The starting design is a 79-residue helical minibinder set against a HAD family hydrolase from Actinomycetes. Every structure and binding effect described here comes from computation, and none has been measured.

Target sequence: MRRVAMYEAATLEEVWALIDRLAARSLVVDVEPLVALWDTDTATLDAGLDKTMARLESIPGRQSVLFATNSVRRPTALPGLAGARVGYRSSAVKPLRSKGYRELPRPGLVVGDQLATDGALAWRLGFGFVHYAPPRERVPAGPRLLMAFGELLRPLLFRPS

Starting binder sequence: MIEDMFKEIKKAVKKLFKKYKKAGKKKKLKILAYILILIIVAAKLKQVKKNPEKYKEQFKEYKELLSEFLEEVYEEFED

This is the structural model for those sequences.
Amino acid sequence: MRRVAMYEAATLEEVWALIDRLAARSLVVDVEPLVALWDTDTATLDAGLDKTMARLESIPGRQSVLFATNSVRRPTALPGLAGARVGYRSSAVKPLRSKGYRELPRPGLVVGDQLATDGALAWRLGFGFVHYAPPRERVPAGPRLLMAFGELLRPLLFRPS
Amino acid sequence: MIEDMFKEIKKAVKKLFKKYKKAGKKKKLKILAYILILIIVAAKLKQVKKNPEKYKEQFKEYKELLSEFLEEVYEEFED
């Protein structure tokens, strides 16, 4: 495995712009916090997925979109996206579980806030990593600590950009 | 058991450290990345040990997934 490209995004709008610009055919999208914040209910998760898919419809070109969360939570329903396969994986155990990602069409991107899980998964897959850095005041202590620990991986997994 | 998983991680880190000493620059980076990922997995296992109910769904597969990951690591550095 070689180091992979990493892109920084401070807002969701920047995330969508990167996906469009890089012409990603496959996405692996973290749920927290891109779709729904930590410890929010199923209705919030459902609403976040609807918003995310509506936005992805406005930037066509995806062949596969897979939402992957290390939490156990699942949505009530999974919206479709025209021309694409859409999946949702709870208890994804990122970055340890790699089955089901290798067949995804390239180029691929992993989108998430955690270098240690999302970034490491991108590295194992040879996908680019879109690192979304949410406002720190909205991040619980556990995920904040993991973010800090994940920074040790940055020079090992990613090419400078 | 979680203790068995900690032992497996410790074994793997020791083996990777031995390979690190003999590896070229590119392989050294990969080995360090694997070591740090394993340390992060070990930190997660400490969380699971302290709050088993919170993580019970994820824990059922952790041992299997760790074994699969370690096979990948060992294959990458064996001929």

The binder presents its second and third helices to the target. Helix 2 offers mostly hydrophobic side chains. Its L32, A33, L36 and I37 lie across a helical surface formed by the target's A120, W123, L152, L153 and L156, while I40 and V41 reach the target's loop residues A116 and L96.

Helix 3 has a more mixed face. Its Y62, L65 and F69 rest against the target loop carrying V93, L96 and R97, and its E61, E68 and E72 form salt bridges with the target's R97, K99 and R124, respectively. Each mutant is made from, and compared with, the best design so far, called the parent sequence. Edits always refer to binder positions.

## Mutant 1: I39→L/L65→D

I39→L/L65→D is expected to enhance affinity. Position 39, in helix 2, has no stable contact with the target as either residue. In helix 3, L65 lies against the target's V93 and R97, whereas D65 touches L96 and R97 and forms a salt bridge with the arginine. That charge pair is a plausible source of the gain, though the edits are not tested separately. Elsewhere, the binder's Y55 gains contact with the target's V72 and S91, and its Q58 loses a backbone hydrogen bond to the target's N70. Both edits enter the parent sequence.

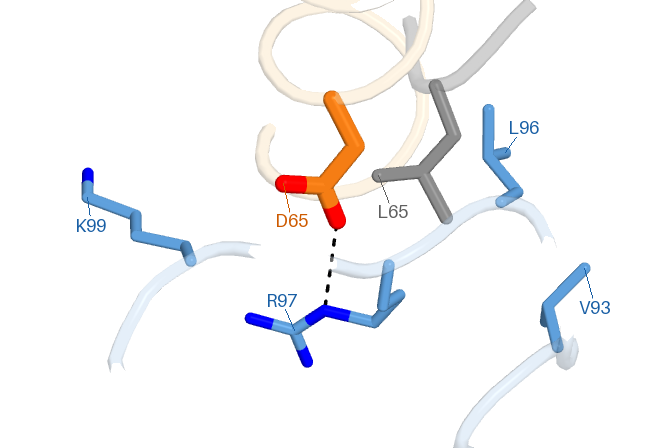
L65→D beside the target's V93, L96, R97 and K99, with the old side chain in gray, the new one in orange and target residues in blue. In every panel, a dashed line is a polar contact in that particular model; the text goes by what most predictions agree on, which may be fewer bonds.

## Mutant 2: Q58→A/E72→K

With Q58→A/E72→K, predicted binding is reduced. Both positions are in helix 3. Q58 only grazes the target's S91, and A58 only grazes R97. E72, however, forms salt bridges with the target's R102 and R124, and lysine replaces these with a positive charge close to R102. Repulsion is the likelier explanation, although the alanine may contribute. The binder's D65 also loses its salt bridge to R97. The parent sequence stays.

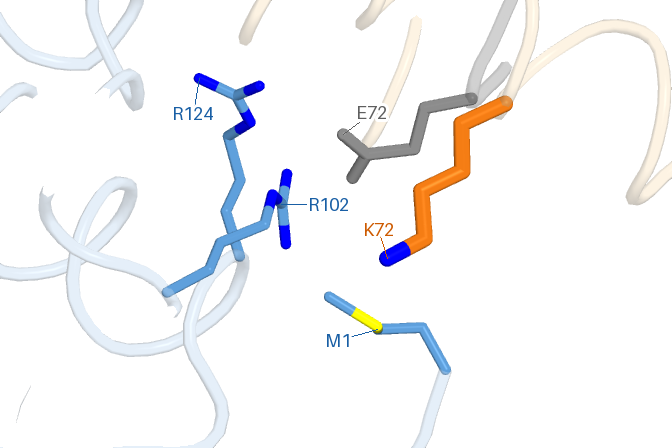
E72→K with the target's M1, R102 and R124.

## Mutant 3: F69→D/E76→D

F69→D/E76→D is expected to reduce affinity sharply. The ring of F69, in helix 3, rests against the target's L96 and R124, while an aspartate there only skims L96, R97 and S98. Near the end of the helix, shortening E76 removes a faint contact with the target's M1. Losing the ring's broad nonpolar surface probably matters more, but the pair cannot establish that. Neither edit is kept.

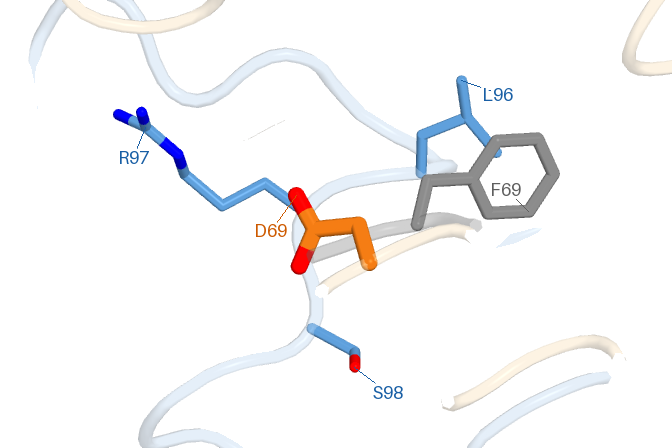
F69→D near the target's L96, R97 and S98, with the old binder laid onto the new pose.

## Mutant 4: V41→I

Predicted binding is essentially unchanged by V41→I. Valine and isoleucine at this helix 2 position both contact the target's P95 and L96, so there seems to be room for another methyl group but no net reward for it. Elsewhere, the binder's A33 and F69 lose contact with the target's W123 and L96, respectively. Valine is retained.

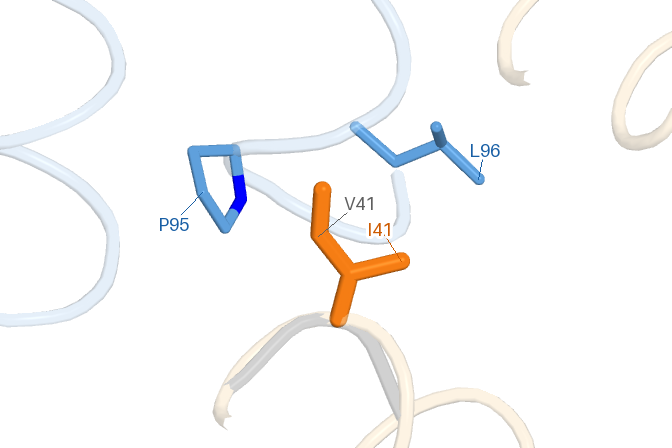
V41→I beside the target's P95 and L96.

## Mutant 5: F69→V

F69→V greatly reduces predicted binding. The parent's contacts from F69 to the target's L96 and R124 have no counterpart to inspect, because the mutant cannot be placed reliably on the target. This lone edit shows that the modelled complex depends on position 69. Hydrophobicity alone is evidently not enough, perhaps because a short, branched side chain cannot cover what the ring does. F69 stays.

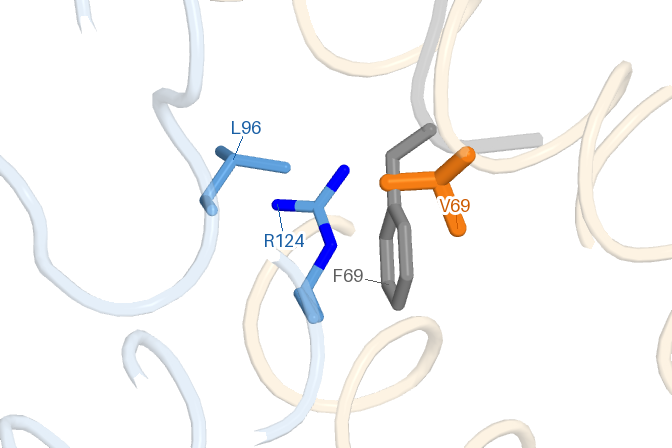
F69→V with the target's L96 and R124.

## Mutant 6: F69→D/E72→D

A large loss of affinity is expected for F69→D/E72→D. The edits remove the ring beside the target's L96 and shorten the acid that reaches R102 and R124. No dependable binding arrangement emerges, so the new contacts are unknown. The result fits the earlier losses at position 69 and says little about D72 itself. The mutant is dropped.

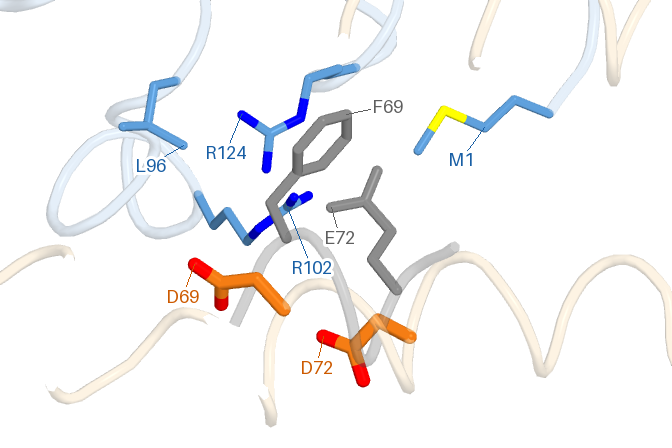
F69→D/E72→D near the target's M1, L96, R102 and R124, with the mutant laid onto the parent's pose.

## Mutant 7: I40→L/L45→Y

I40→L/L45→Y leaves predicted binding about the same. In helix 2, L40 keeps the isoleucine's contacts with the target's A116 and F149 and adds L146. Position 45 stays peripheral, brushing the target's V93 as leucine and L96 as tyrosine. The binder gains contacts with M1 but loses those from V41 to P95 and from Y55 to V72 and S91, so gains and losses may cancel. The parent sequence is unchanged.

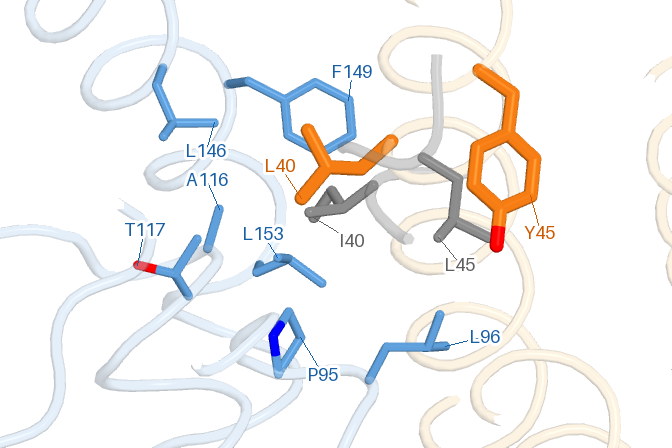
I40→L/L45→Y among target residues including L96, A116, L146 and F149.

## Mutant 8: L32→V/V41→I

For L32→V/V41→I, predicted affinity hardly moves. Shortening L32 in helix 2 leaves only a glancing contact with the target's L156, while I41 again meets P95 and L96. Since V41→I is neutral alone, the full length of leucine at position 32 appears dispensable. Neither edit is carried forward.

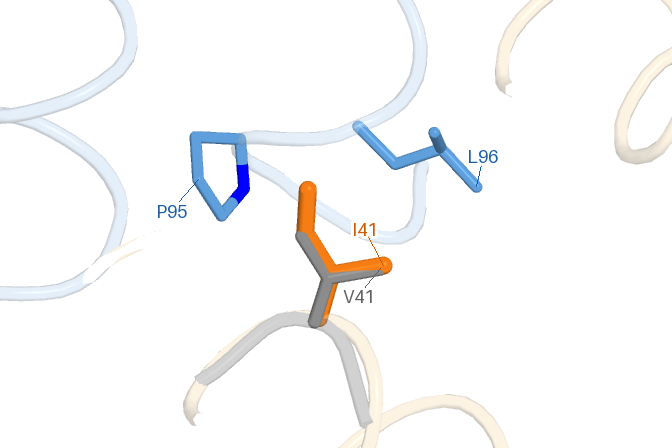
V41→I, as modelled in this double mutant, with the target's P95 and L96.

## Mutant 9: Y62→H/E72→Y

Predicted binding is much reduced by Y62→H/E72→Y. In the parent, Y62 of helix 3 lies against the target's V93 and hydrogen bonds to the backbone of S91. Histidine is smaller and more polar, and tyrosine at 72 has no charge to offer the target's R102 and R124. Either change could be costly, and the modelled complex is too uncertain to tell them apart. Both are set aside.

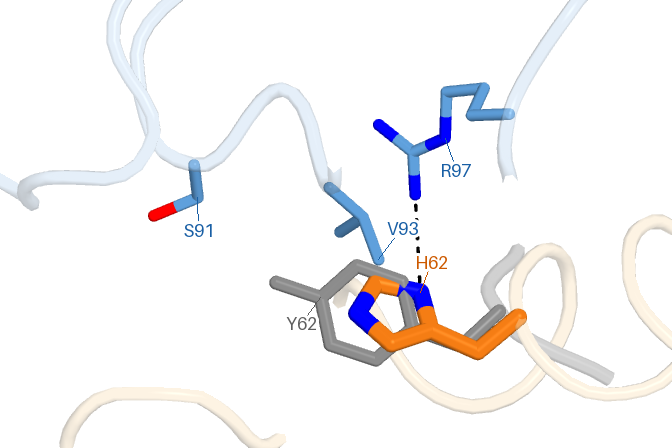
Y62→H beside the target's S91, V93 and R97.

## Mutant 10: Y62→L/E72→D

Y62→L/E72→D is expected to reduce affinity by a wide margin. L62 gives up the hydrogen bond to the target's S91 but keeps contact with V93 and adds R97. The shorter D72 still pairs with the target's R102 but no longer with R124, and the binder's D65 loses its salt bridge to R97. Each edit thus removes a polar interaction, and this mutant alone cannot say which matters. The parent sequence stands.

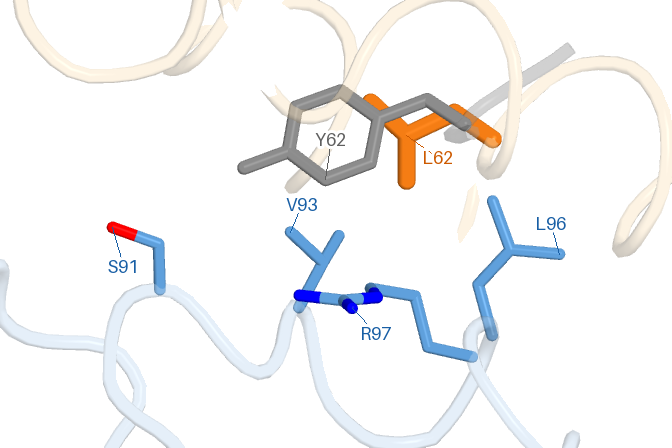
Y62→L with the target's S91, V93, L96 and R97.

## Mutant 11: E61→D/F69→E

With E61→D/F69→E, predicted binding falls steeply. Shortening E61 in helix 3 turns its salt bridge with the target's R97 into a marginal contact. E69 looks well connected: it touches the target's L96 and R97, hydrogen bonds to S98 and forms a salt bridge with R124. However, the binder shifts on the target, and its L29, V41 and Y55 lose contacts. The new polar interactions apparently cannot make up for the lost ring and R97 salt bridge. Neither edit is adopted.

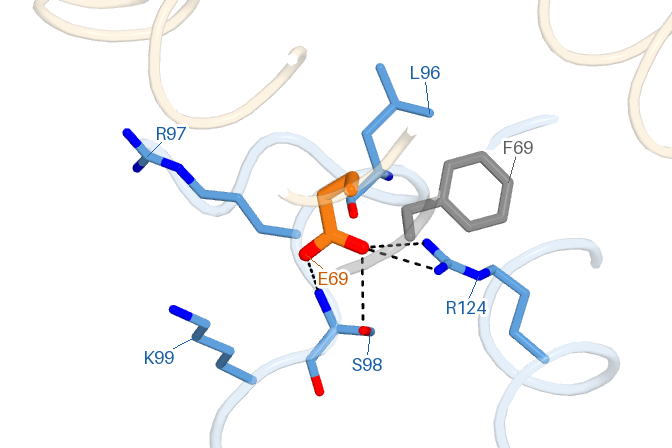
F69→E among the target's L96, R97, S98, K99 and R124.

## Mutant 12: V41→F/F69→M

V41→F/F69→M brings a large drop in expected affinity. In the parent both positions touch the target's L96, from different helices, but the mutant has no trustworthy placement. Phenylalanine may crowd the space beside P95, and flexible methionine may be a poor substitute for the flat ring at 69. Their shares are unknown, and the parent sequence is kept.

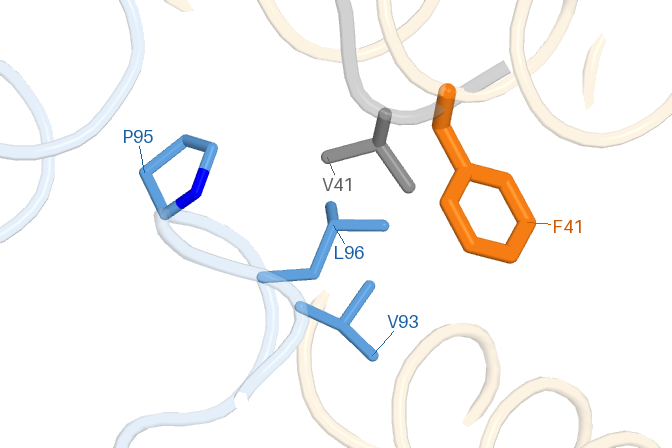
V41→F near the target's V93, P95 and L96.

## Mutant 13: L29→I

No real change in affinity is expected from L29→I. Both isomers reach from helix 2 to the target's L156, and the rest of the interface holds. This contact seems to accept either branching pattern in an aliphatic side chain. Leucine remains.

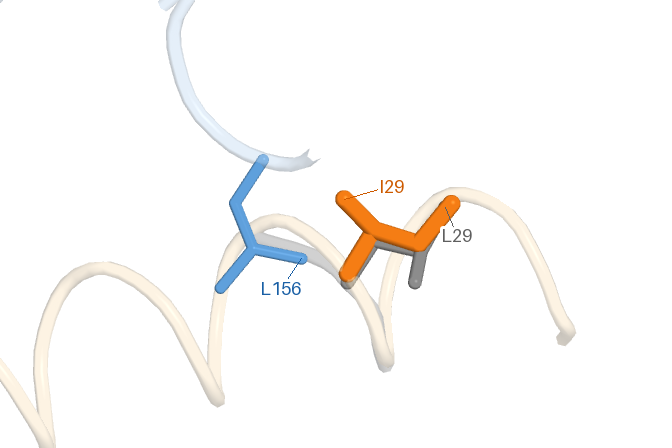
L29→I beside the target's L156.

## Mutant 14: A33→L/L45→W

Predicted binding is strongly reduced for A33→L/L45→W. The small A33 of helix 2 sits against the target's W123 and L156, whereas L45 scarcely reaches V93. The mutant yields no credible docking arrangement. Since position 45 accepts tyrosine in mutant 7, crowding at 33 is the more natural suspect, though tryptophan is bulkier still and cannot be cleared. Both edits are discarded.

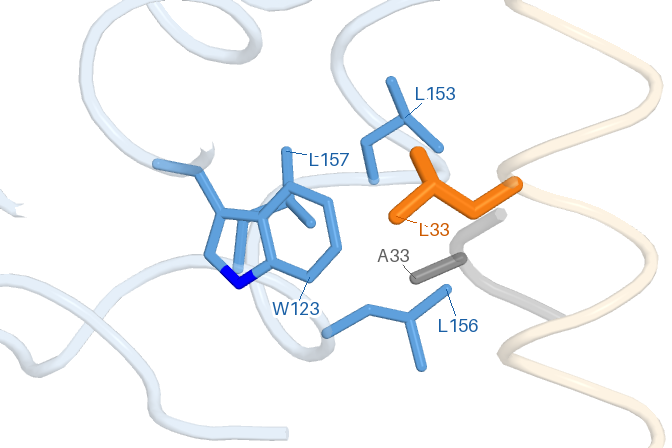
A33→L with the target's W123, L153, L156 and L157.

## Mutant 15: I40→G/L66→F

I40→G/L66→F is expected to reduce affinity substantially. Glycine removes the side chain that meets the target's A116 and F149, leaving only a trace of contact with F149, and it may also destabilize helix 2. In helix 3, L66 lies against the target's L96, which the larger F66 only grazes. Poorer hydrophobic packing at either site could explain the loss. The parent sequence carries on.

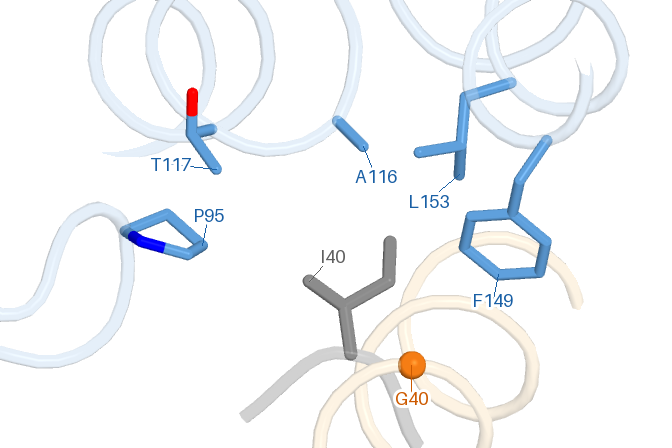
I40→G near the target's P95, A116, T117, F149 and L153.

## Mutant 16: Y62→L

With Y62→L alone, predicted binding is improved. Leucine loses the hydrogen bond to the target's S91 backbone, stays against V93 and gains contact with R97, while the binder's E68 gains a hydrogen bond to the target's S98. An aliphatic side chain may fit better between V93 and the hydrocarbon stem of R97. The edit joins the parent sequence.

This result also clarifies mutant 10, which differs only by E72→D. The large loss there traces to shortening that acid, at least alongside L62, plausibly because it no longer reaches the target's R124.

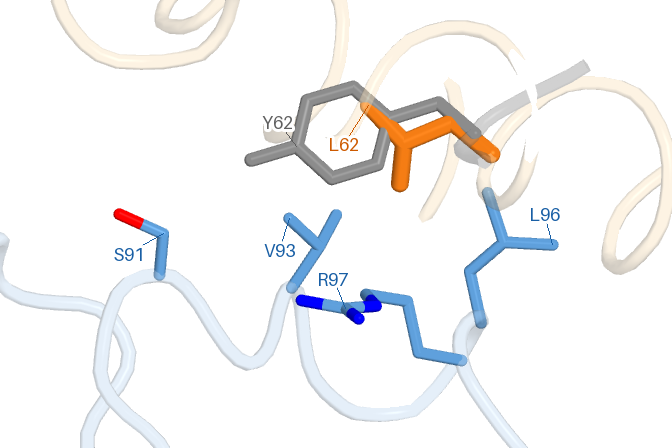
Y62→L as a single edit, with the target's S91, V93, L96 and R97.

## Mutant 17: L29→H

L29→H reduces predicted binding. Histidine still touches the target's L156, but the binder's V41, K54 and Y55 lose contacts with the target's P95, V72 and S91, respectively. Given that isoleucine is tolerated here, the polar ring is probably a poorer partner for L156 than an aliphatic group. The local contact does not explain the distant changes. L29 is retained.

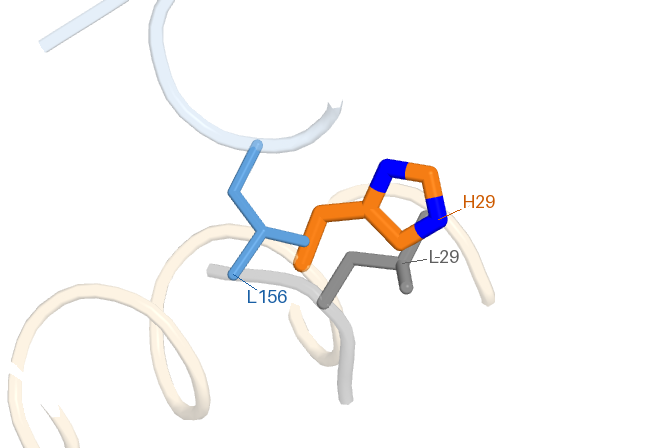
L29→H beside the target's L156.

## Mutant 18: I40→V/Q58→V

An enhancement of affinity is expected from I40→V/Q58→V. V40 preserves the contacts with the target's A116 and F149 using a smaller side chain. In helix 3, Q58 only brushes the target's S91 and R97, whereas V58 settles against R97. Added nonpolar contact with the arginine's stem could account for the gain, but neither edit is tested alone. Both pass into the parent sequence.

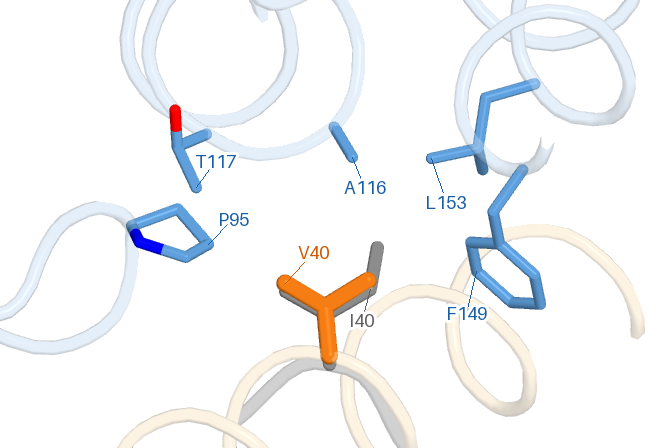
I40→V near the target's P95, A116, T117, F149 and L153.

## Mutant 19: A33→E/V40→M

For A33→E/V40→M, predicted binding is greatly reduced. E33 contacts the target's L153 in place of L156, bringing a charge to a hydrophobic surface, and M40 leaves A116 and F149 for T117. The binder shifts, with its L32 losing the target's L156 and its L36 losing L152 and L153. One or both longer side chains seem to push helix 2 out of position. The edits are not kept.

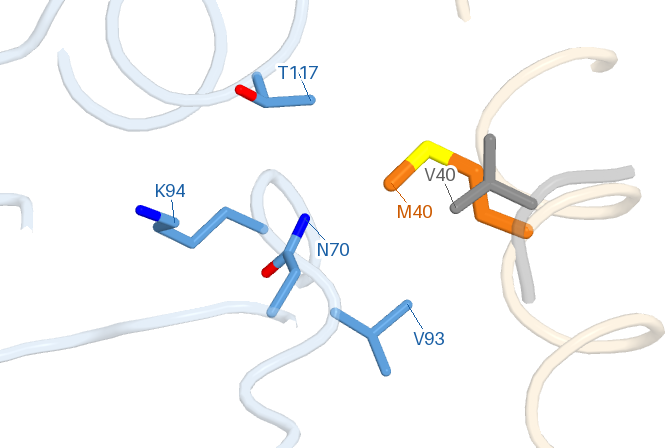
V40→M near the target's N70, V93, K94 and T117, with the old binder laid onto the new pose.

## The final design

The best design overall is mutant 18, which carries I39→L/I40→V/Q58→V/Y62→L/L65→D relative to the start. Its predicted binding is much better than the starting design's, and its interface is modelled with confidence.

Final binder sequence: MIEDMFKEIKKAVKKLFKKYKKAGKKKKLKILAYILILLVVAAKLKQVKKNPEKYKEVFKELKEDLSEFLEEVYEEFED

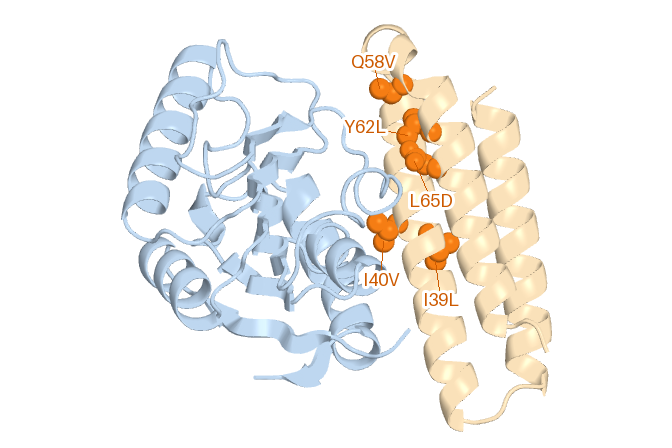
The whole final complex, with the target in pale blue, the binder in pale orange and the side chains that differ from the start as orange spheres.

## What the target wants

Along helix 2, the predictions favor compact nonpolar side chains. The binder's L36 and I37 cover the target's A120, W123, F149, L152, L153 and L157, although neither is varied here. Position 29 takes leucine or isoleucine against the target's L156, and position 32 tolerates valine. Valine, isoleucine and leucine all serve at 40, as do valine and isoleucine at 41. Alanine is the safest choice at 33, since both mutants that enlarge it fare badly, each with a second edit.

Along helix 3, the predictions favor nonpolar contacts flanked by acids. F69 belongs against the target's L96 and R124, with L66 nearby. The binder's V58 and L62 lie against the target's R97, while E61 and D65 pair with its charge. Position 72 favors glutamate, which is long enough to reach both R102 and R124. The binder's E64 and E68 add salt bridges to the target's K99 and R102.

The computed results argue most clearly against replacing F69, shortening E72 or placing histidine at 29. Paired edits also counsel against a positive charge at 72, glycine or methionine at 40, and phenylalanine at 41 or 66. Polar contacts are a poor guide in themselves: predicted binding improves when Y62→L gives up a hydrogen bond, and falls in the mutant where E69 makes new ones.